Designing a minibinder against a DUF1223 domain-containing protein

The target is a DUF1223 domain-containing protein from Aurantimonadaceae.

Target sequence: MRHWPKVRASRHALACLTFALGLALPGQVSSGERVKSEITHVLELFTSQGCSSCPPADQLLAKFADQPHVLALSYHVDYWDYIGWRDTFGSDHNSERQRAYARAFANKMVYTPQLVINGLHDMVGSHGEKLDRLMAKSRLPASPVSVSIRRVGDSLHIRASGVITPPGERKPMLVLVNFADSATVEVDRGENAGETLVTTHPVRGWQLMGMVGSAGMEVDMPVSSVTPDGNETYGCAVLLQAVRPDGTPGAILAATQLEIDPD

The binder is a 75-residue minibinder that starts as: MSETYWTRDGRTFFQVRRFREGDITVFVVGVYRAPDLESAERLAARRPPDDTIYIASTGEASFDDLFDFLDELYA

Co-folded model of the target and the binder:
Amino acid sequence: MRHWPKVRASRHALACLTFALGLALPGQVSSGERVKSEITHVLELFTSQGCSSCPPADQLLAKFADQPHVLALSYHVDYWDYIGWRDTFGSDHNSERQRAYARAFANKMVYTPQLVINGLHDMVGSHGEKLDRLMAKSRLPASPVSVSIRRVGDSLHIRASGVITPPGERKPMLVLVNFADSATVEVDRGENAGETLVTTHPVRGWQLMGMVGSAGMEVDMPVSSVTPDGNETYGCAVLLQAVRPDGTPGAILAATQLEIDPD
Amino acid sequence: MSETYWTRDGRTFFQVRRFREGDITVFVVGVYRAPDLESAERLAARRPPDDTIYIASTGEASFDDLFDFLDELYA
Repeated sequence: MRHWPKVRASRHALACLTFALGLALPGQVSSGERVKSEITHVLELFTSQGCSSCPPADQLLAKFADQPHVLALSYHVDYWDYIGWRDTFGSDHNSERQRAYARAFANKMVYTPQLVINGLHDMVGSHGEKLDRLMAKSRLPASPVSVSIRRVGDSLHIRASGVITPPGERKPMLVLVNFADSATVEVDRGENAGETLVTTHPVRGWQLMGMVGSAGMEVDMPVSSVTPDGNETYGCAVLLQAVRPDGTPGAILAATQLEIDPD
Repeated sequence: MSETYWTRDGRTFFQVRRFREGDITVFVVGVYRAPDLESAERLAARRPPDDTIYIASTGEASFDDLFDFLDELYA
């Protein structure tokens, strides 16, 4: 059963003592948890197990996912499922994110494999030399904007701060993405029949947490809301993403990743 | 279903196959390097493309819309 987090903008009236206790306690990370901070590049691959040209892009993404300042995510789309293989991570919700980027880029079309870099640039996701060039020219902005995620017992604590929104501009959006560490699938039908495909950080879901003003945002939610049913390594990422005047996604301003090993 | 060829530079040819699935227009685009269209067509008859792109559009999409998209993507 799904547990949706409570979103809190501030704890001013109710949390005077709680806020003081929270400030007195530094974040704690157990040995089975890994935080990836100071992210300079967010790579969002839109891919499908039913797409015969997608495996090379999946492999390329996996290489960058190991880099300490790179956040890599695989969004499996659903619009190729009718070609004879239903993608085991495919969802219309992932395709909706791709369509939002298409609108942001003024494109009438979506494609696979598509790699979106830092929310700003897209490319065919298998073109390694182009990826190297785009990454060299594009980085997430430096401070003051930051996001963090910590596990404290059975709770996830998400914080965004340092946001300055000029007059007339839209506040950035906080996005939570939950994903599996990896998955191996034997494909027995369709364009990739007979292949064993490995996907890195396949997205299981994503959600908009709210728009972030100059006061920042803190979100407390149960770890169970992102924990898979199985006994496997999993993770979540937090993106703070600008919103273009037309409401479509813009530049990623800050990002962080938390991975959790099974107990 | 229809098929056509397009090129931006006379050396890179795009074999485009168009399908309809409900309200979605689907293009499967194969990329071939060849000195002319006849050579590209001969290559397409005997081997898979150097690169393939799967493209979908909600609603109507013209070949001109697709060619503009491909021109930008392969610039």

The site centers on a target strand, Val110 to Thr112, flanked by loops bearing Cys51 to Ser53, Tyr79, Trp80, Met109 and His127. The binder's fourth strand pairs with it through backbone hydrogen bonds from Tyr54 and Ala56, while the binder's second helix covers target Met109 and Tyr111. All structures and binding outcomes here come from computer prediction, not experiment.

Each round changes the binder and is compared with the baseline, the best design up to that point.

1. What happens on changing isoleucine 55 to leucine, alanine 56 to threonine and phenylalanine 69 to tryptophan? The combination is computed to be unfavorable. In the baseline, binder Ile55 and Phe69 both rest on target Met109 and Tyr111, and binder Ala56 pairs with target Val110. The variant cannot be placed reliably, so its contacts are unknown and no single change can be blamed.

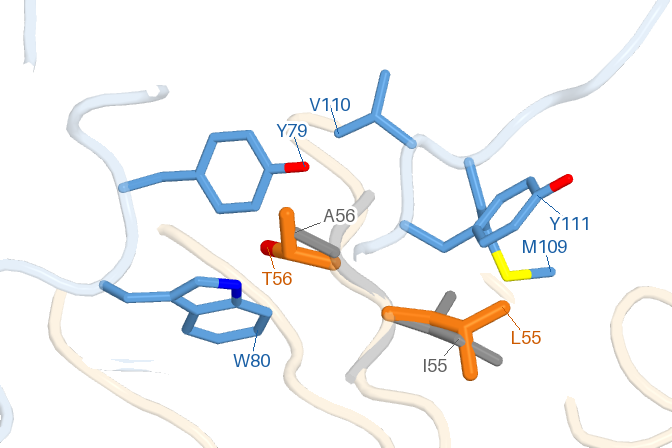
Alanine 56 to threonine and isoleucine 55 to leucine near target Tyr79, Trp80 and Met109 to Tyr111, with old side chains gray, new ones orange and target residues blue. Only one of the repeated predictions is pictured each time, with dashes for its possible hydrogen bonds; some don't hold up in repeat predictions, and the text doesn't count them.

2. Does threonine 58 to proline, on the fourth strand, matter? The computed effect is neutral, and the baseline stays. Binder Thr58 has no consistent partner, and proline only grazes target Lys108. Proline cannot donate a backbone hydrogen bond, but this position seems not to need one.

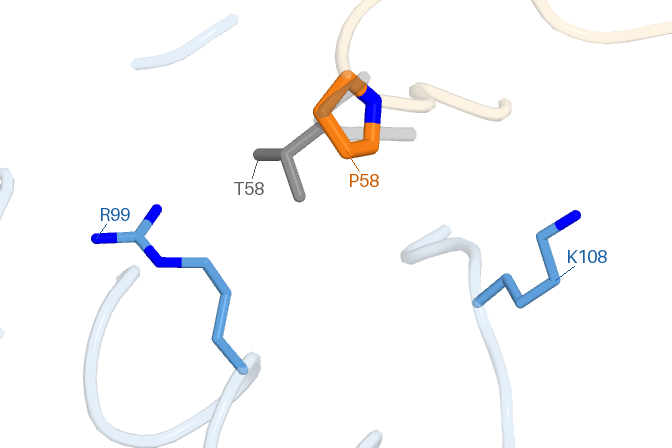
Threonine 58 to proline, with target Arg99 and Lys108.

3. How do tyrosine 54 to phenylalanine and tyrosine 74 to serine fare? They are computed to be strongly unfavorable, and no dependable binding arrangement emerges. Binder Tyr54 had packed against target Cys51 and Trp80 and hydrogen-bonded to Ser52, while binder Tyr74, on the second helix, lay against target His127. Losing the hydroxyl at 54, the ring at 74, or both could be responsible.

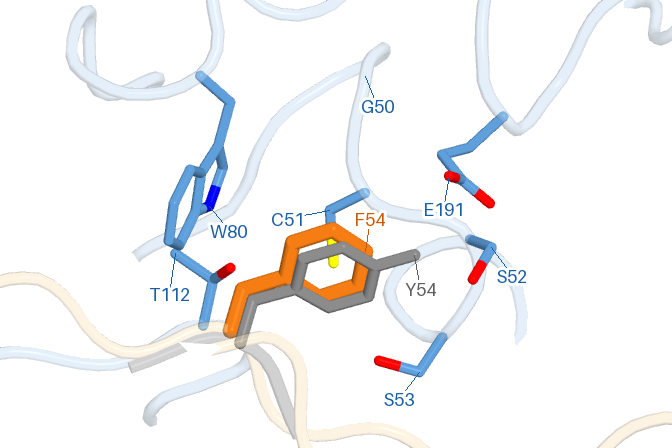
Tyrosine 54 to phenylalanine, with target Cys51, Ser52, Ser53, Trp80, Thr112 and Glu191.

4. What about alanine 56 to tryptophan, leucine 66 to asparagine and phenylalanine 69 to valine? This set is computed to be highly unfavorable. Binder Ala56 had touched target Tyr79, and the two helix residues had covered target Met109. Added bulk on the strand or thinner nonpolar cover from the helix may be at fault, but the new pose is too uncertain to tell.

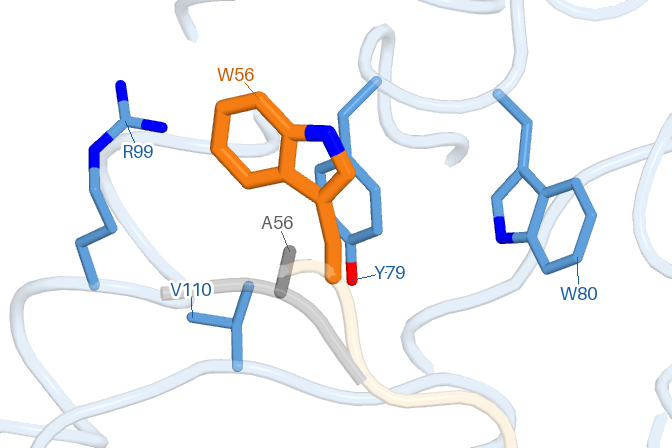
Alanine 56 to tryptophan, with target Tyr79, Trp80, Arg99 and Val110.

5. What does isoleucine 55 to valine do? It is computed to be favorable, and Val55 joins the baseline. Valine meets the same target residues, Met109 and Tyr111. Elsewhere, binder Ile24 gains target Tyr82, and binder Ile53 moves from target Tyr111 to Val124. A smaller side chain that keeps the strand-friendly branch at its beta carbon may let the surfaces settle together better.

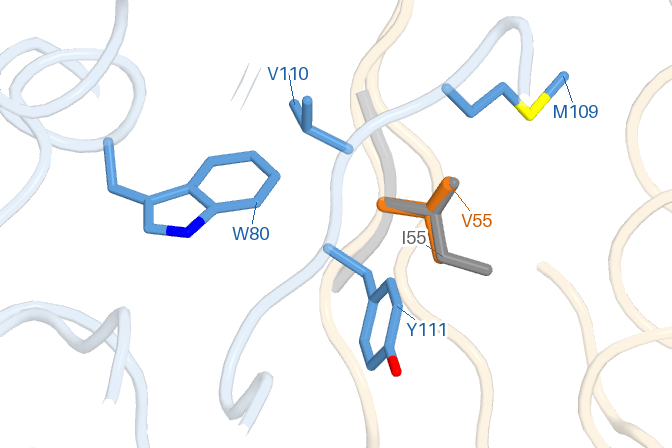
Isoleucine 55 to valine, with target Trp80, Met109, Val110 and Tyr111.

6. What follows from aspartate 51 to leucine, tyrosine 54 to histidine and alanine 56 to leucine, all on the fourth strand? The trio is computed to be favorable and is carried forward. As the pose shifts, binder Leu51 trades a hydrogen bond to target His127 for packing on Ser126 and His127. Binder His54 hydrogen-bonds to target Ser53 instead of Ser52 and keeps the bond to Glu191 that tyrosine had by then formed. Binder Leu56 adds packing on target Val110 to that on Tyr79 and Trp80. Fuller nonpolar contact plausibly helps, though the credit cannot be divided.

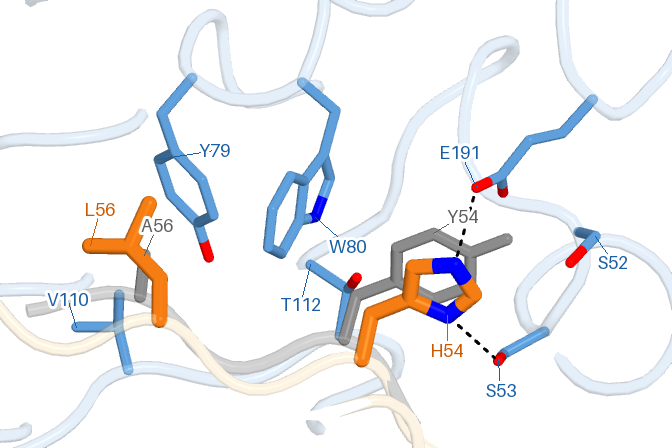
Tyrosine 54 to histidine and alanine 56 to leucine, with target Ser52, Ser53, Tyr79, Trp80, Val110 and Glu191.

7. What is the effect of aspartate 65 to glutamate, on the second helix? It is computed to be markedly unfavorable. Either side chain only brushes target Met109, and the one loss is a backbone hydrogen bond between binder Leu73 and target Lys130. The contacts do not explain so large a drop.

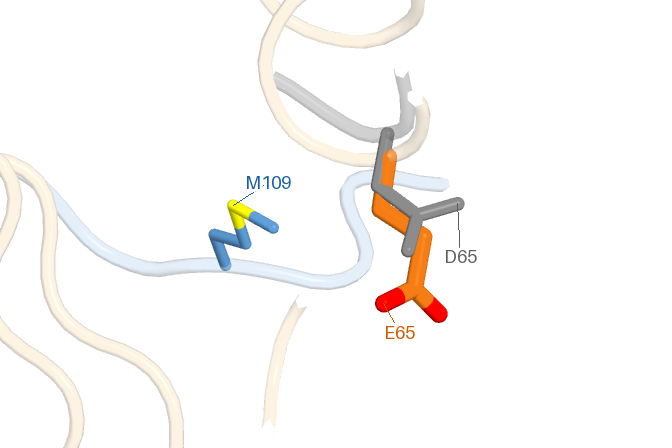
Aspartate 65 to glutamate, with target Met109.

8. How does the binder respond to histidine 54 to tyrosine, valine 55 to isoleucine and serine 57 to arginine? The result is computed to be very unfavorable, with no trustworthy pose. The first two changes restore starting residues, now next to binder Leu56. The third puts a long, charged side chain where serine lay against target Met109. Crowding along the strand is possible but unproven.

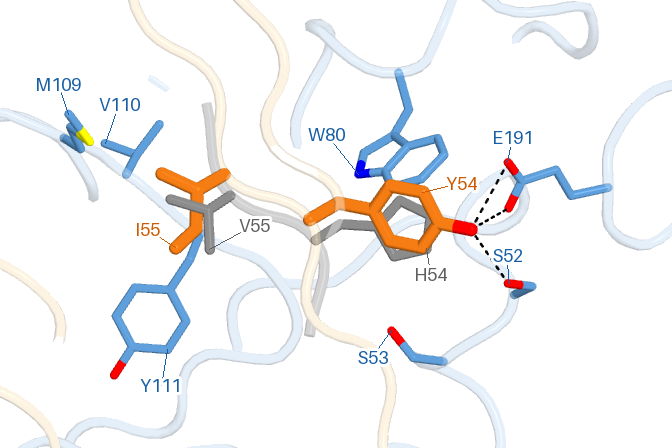
Histidine 54 to tyrosine and valine 55 to isoleucine, with target Ser52, Ser53, Trp80, Met109, Tyr111 and Glu191.

9. What comes of leucine 56 to arginine, phenylalanine 69 to tyrosine and leucine 73 to tyrosine? Together they are computed to be strongly unfavorable. The pose shifts, although binder Arg56 keeps leucine's partners. Binder Tyr69 holds target Tyr111 but loses Asn107 and Met109, and binder Tyr73 leaves target Tyr111 for Asp122 and Val124. New hydrogen bonds form, yet apparently fail to offset the disturbed helix packing or the charge at 56.

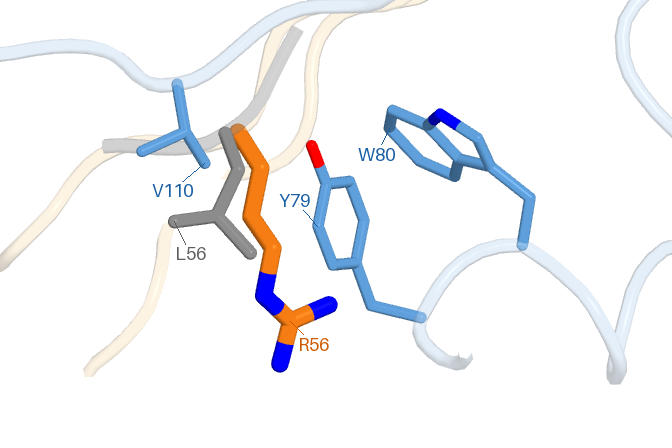
Leucine 56 to arginine, with target Tyr79, Trp80 and Val110, and the old binder superimposed on the new pose.

10. And leucine 66 to tyrosine with phenylalanine 69 to methionine? This pair is computed to be highly unfavorable. In a shifted pose, binder Tyr66 presses on target Met109, which leucine only skimmed, but binder Met69 gives up target Asn107 and Tyr111. A flexible chain may be a poor substitute for the ring spanning this patch, though position 66 could also contribute.

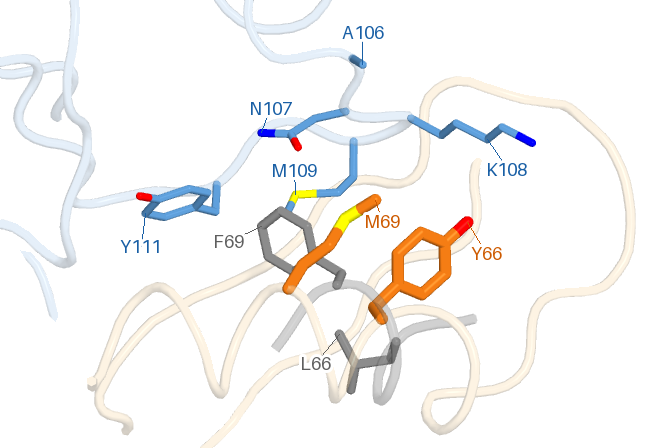
Phenylalanine 69 to methionine and leucine 66 to tyrosine, with target Asn107, Lys108, Met109 and Tyr111.

11. How do isoleucine 53 to leucine and tyrosine 74 to phenylalanine turn out? They are computed to be favorable, and both enter the baseline. Binder Leu53 keeps isoleucine's packing on target Tyr111 and Val124 and adds a backbone hydrogen bond to target Ser53. Binder Phe74 rests on target Val124 as tyrosine did, so the hydroxyl appears dispensable there. Either change could supply the gain.

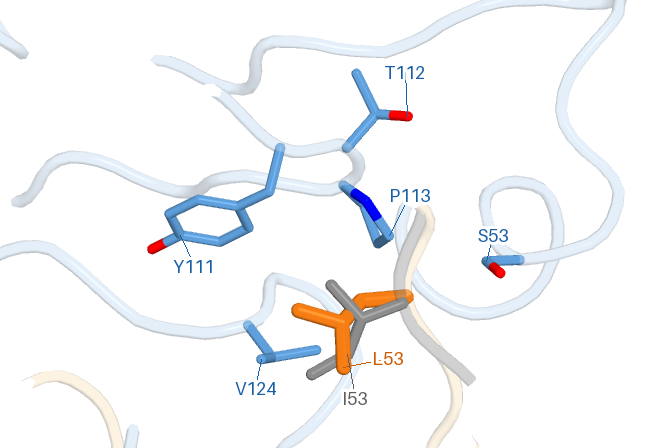
Isoleucine 53 to leucine, with target Ser53, Tyr111, Thr112, Pro113 and Val124.

12. What does valine 55 to leucine bring? The change is computed to be sharply unfavorable. Leucine still contacts target Met109 and Tyr111, but binder Leu53 loses Tyr111, and gains elsewhere, including a salt bridge from binder Asp65 to target Lys108, do not compensate. Leucine branches farther from the backbone than valine or isoleucine, a shape that may fit poorly here.

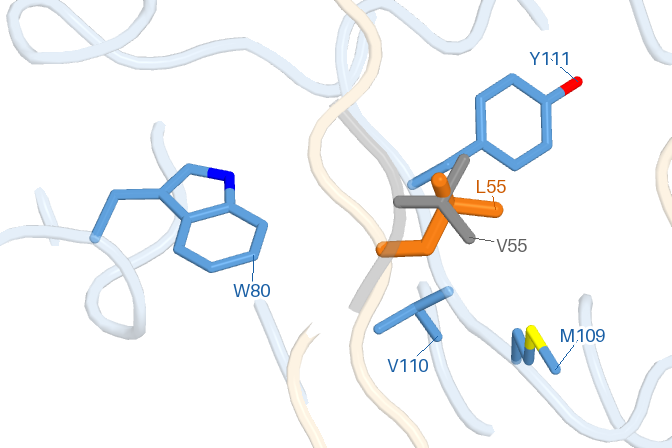
Valine 55 to leucine, with target Trp80, Met109, Val110 and Tyr111.

13. What results from aspartate 50 to serine, leucine 51 to aspartate and valine 55 to isoleucine? The set is computed to be about neutral and is not kept. Binder position 50 has no lasting contact either way, binder Asp51 loosens the hold on target His127, and binder Ile55 retains target Met109 but not Tyr111. Isoleucine seems tolerable in this company, consistent with a preference for beta branching.

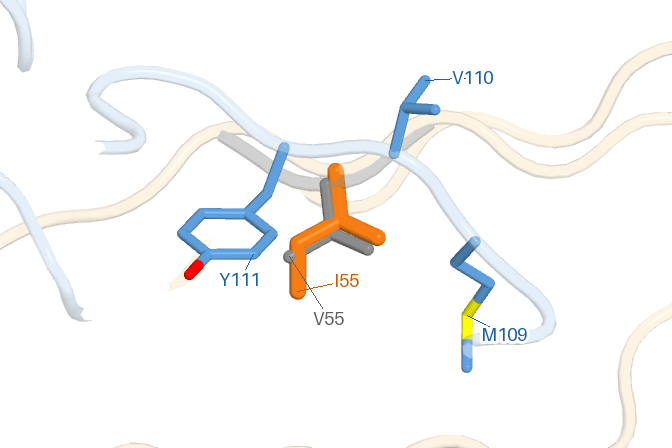
Valine 55 to isoleucine, with target Met109, Val110 and Tyr111.

14. What happens with threonine 58 to glutamate? This change is computed to be favorable and becomes part of the baseline. Where threonine had no regular partner, binder Glu58 forms a salt bridge with target Arg99. Its reach and negative charge likely explain a gain that proline did not offer.

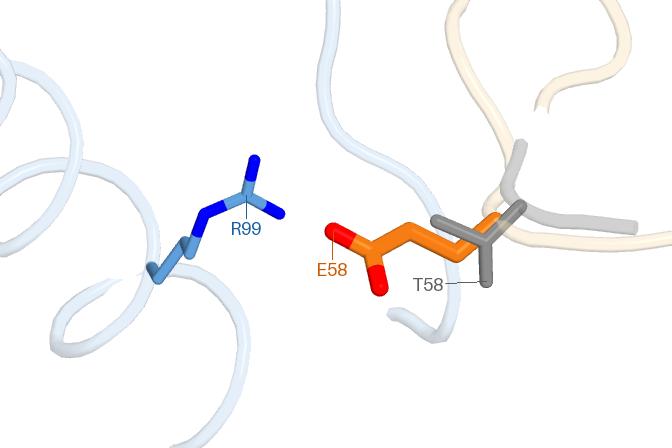
Threonine 58 to glutamate, with target Arg99.

15. What about valine 26 to isoleucine and phenylalanine 27 to methionine, on the third strand, with leucine 56 to asparagine? The outcome is computed to be very unfavorable. The pose moves, and binder Ile26 adds target Tyr82 to Trp80, while binder Met27 loses a faint touch on target Met109. Binder Asn56 loses all of leucine's contacts, including backbone pairing with target Val110. A small polar group probably suits this aromatic patch badly, though it is not tested alone.

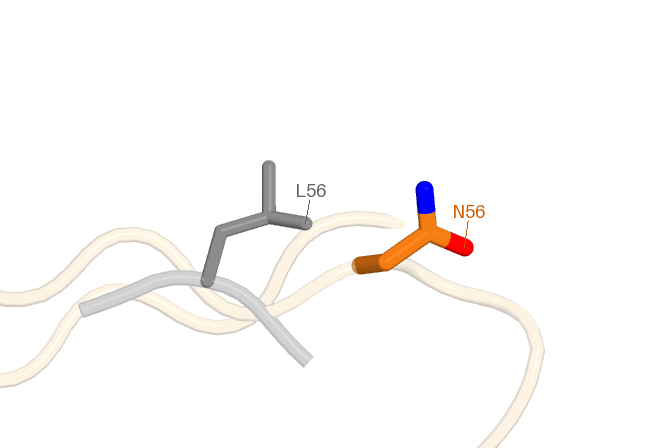
Leucine 56 to asparagine, with the old binder superimposed on the new pose and no target residue near enough to draw.

16. How do histidine 54 to glutamate, leucine 56 to alanine and aspartate 65 to glutamate perform? They are computed to be unfavorable. Binder Glu54 hydrogen-bonds to target Ser52 but sets a negative charge near target Glu191, histidine's former partner. Binder Ala56 loses side-chain packing on target Val110, and the salt bridge to target Arg99 disappears. Repulsion may contribute, but Glu65, which still only brushes target Met109, was already costly alone.

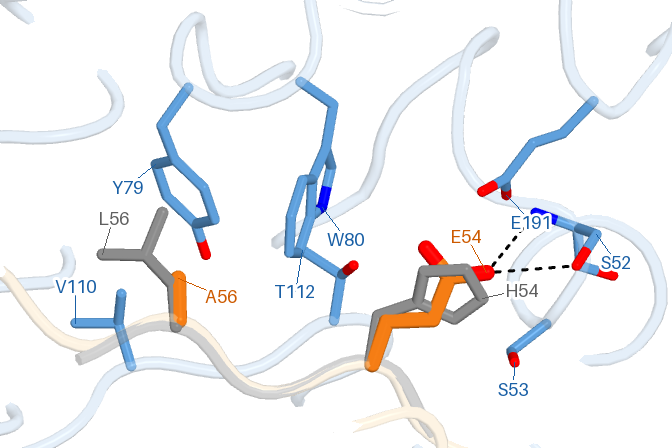
Histidine 54 to glutamate and leucine 56 to alanine, with target Ser52, Ser53, Tyr79, Trp80, Val110 and Glu191.

17. What follows from glutamate 21 to tryptophan, histidine 54 to tyrosine and aspartate 65 to leucine? The combination is computed to be strongly unfavorable. Binder Trp21, on the second strand, meets target Ile83 instead of Tyr82, and binder Leu65 settles on target Met109. Binder Tyr54 now pairs with target Val110 rather than Thr112, taking over Leu56's site. The strand appears to have slipped by two residues, though which change drives this is unclear.

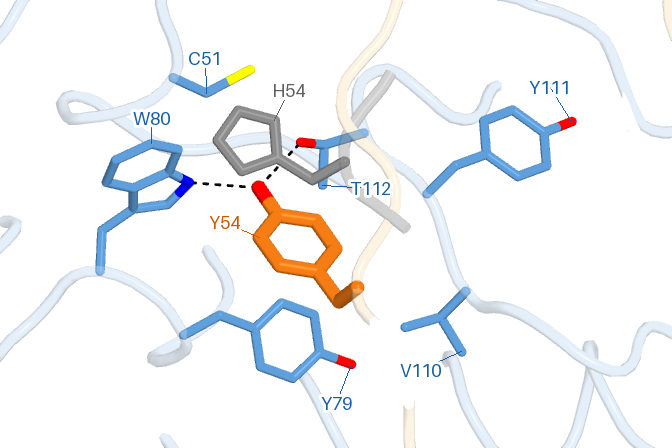
Histidine 54 to tyrosine, with target Cys51, Tyr79, Trp80 and Val110 to Thr112, and the old binder superimposed on the new pose.

18. What does serine 57 to phenylalanine do? Its computed effect is essentially neutral, so serine stays. The ring keeps the contact with target Met109 and adds Lys108. There seems to be room for it, but extra contact does not guarantee a gain.

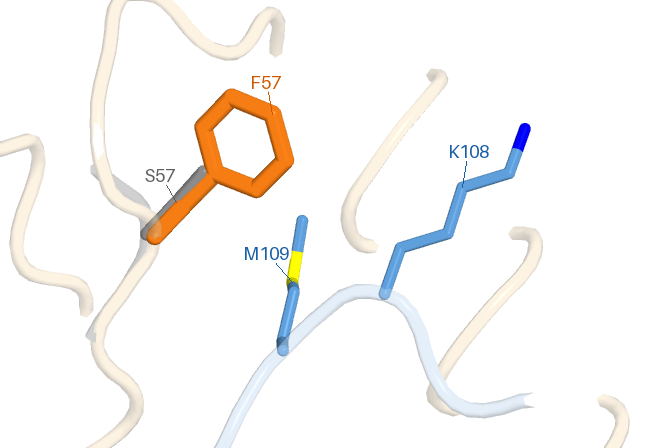
Serine 57 to phenylalanine, with target Lys108 and Met109.

The best design is the baseline from round 14, which carries Leu51, Leu53, His54, Val55, Leu56, Glu58 and Phe74. It is computed to be far more favorable than the start, with a confidently predicted interface.

Final sequence: MSETYWTRDGRTFFQVRRFREGDITVFVVGVYRAPDLESAERLAARRPPDLTLHVLSEGEASFDDLFDFLDELFA

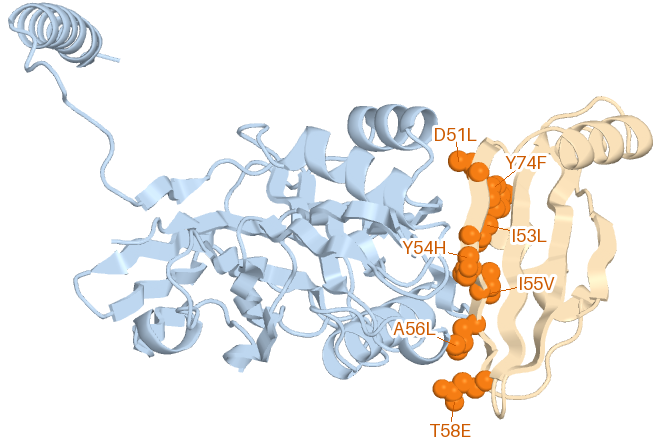
The whole final complex, with the target pale blue, the binder pale orange and side chains that differ from the start as orange spheres.

The predictions favor a binder strand whose positions 54 and 56 pair with target Thr112 and Val110. On one face, they favor histidine at 54 to hydrogen-bond with target Ser53 and Glu191, leucine at 56 against target Tyr79 and Trp80, and glutamate at 58 for target Arg99. On the other, they favor small, beta-branched valine at 55 and nonpolar Leu53, Phe69, Leu73 and Phe74 over target Met109, Tyr111 and Val124. Support is clearest for Val55 and Glu58, each tested alone, while binder positions 51 and 57 look more forgiving.

The predictions argue against leucine at binder position 55 and glutamate at 65. More tentatively, since these changes came in groups, they disfavor an acid at 54, a polar, charged or very bulky residue at 56, and any replacement tried for Phe69.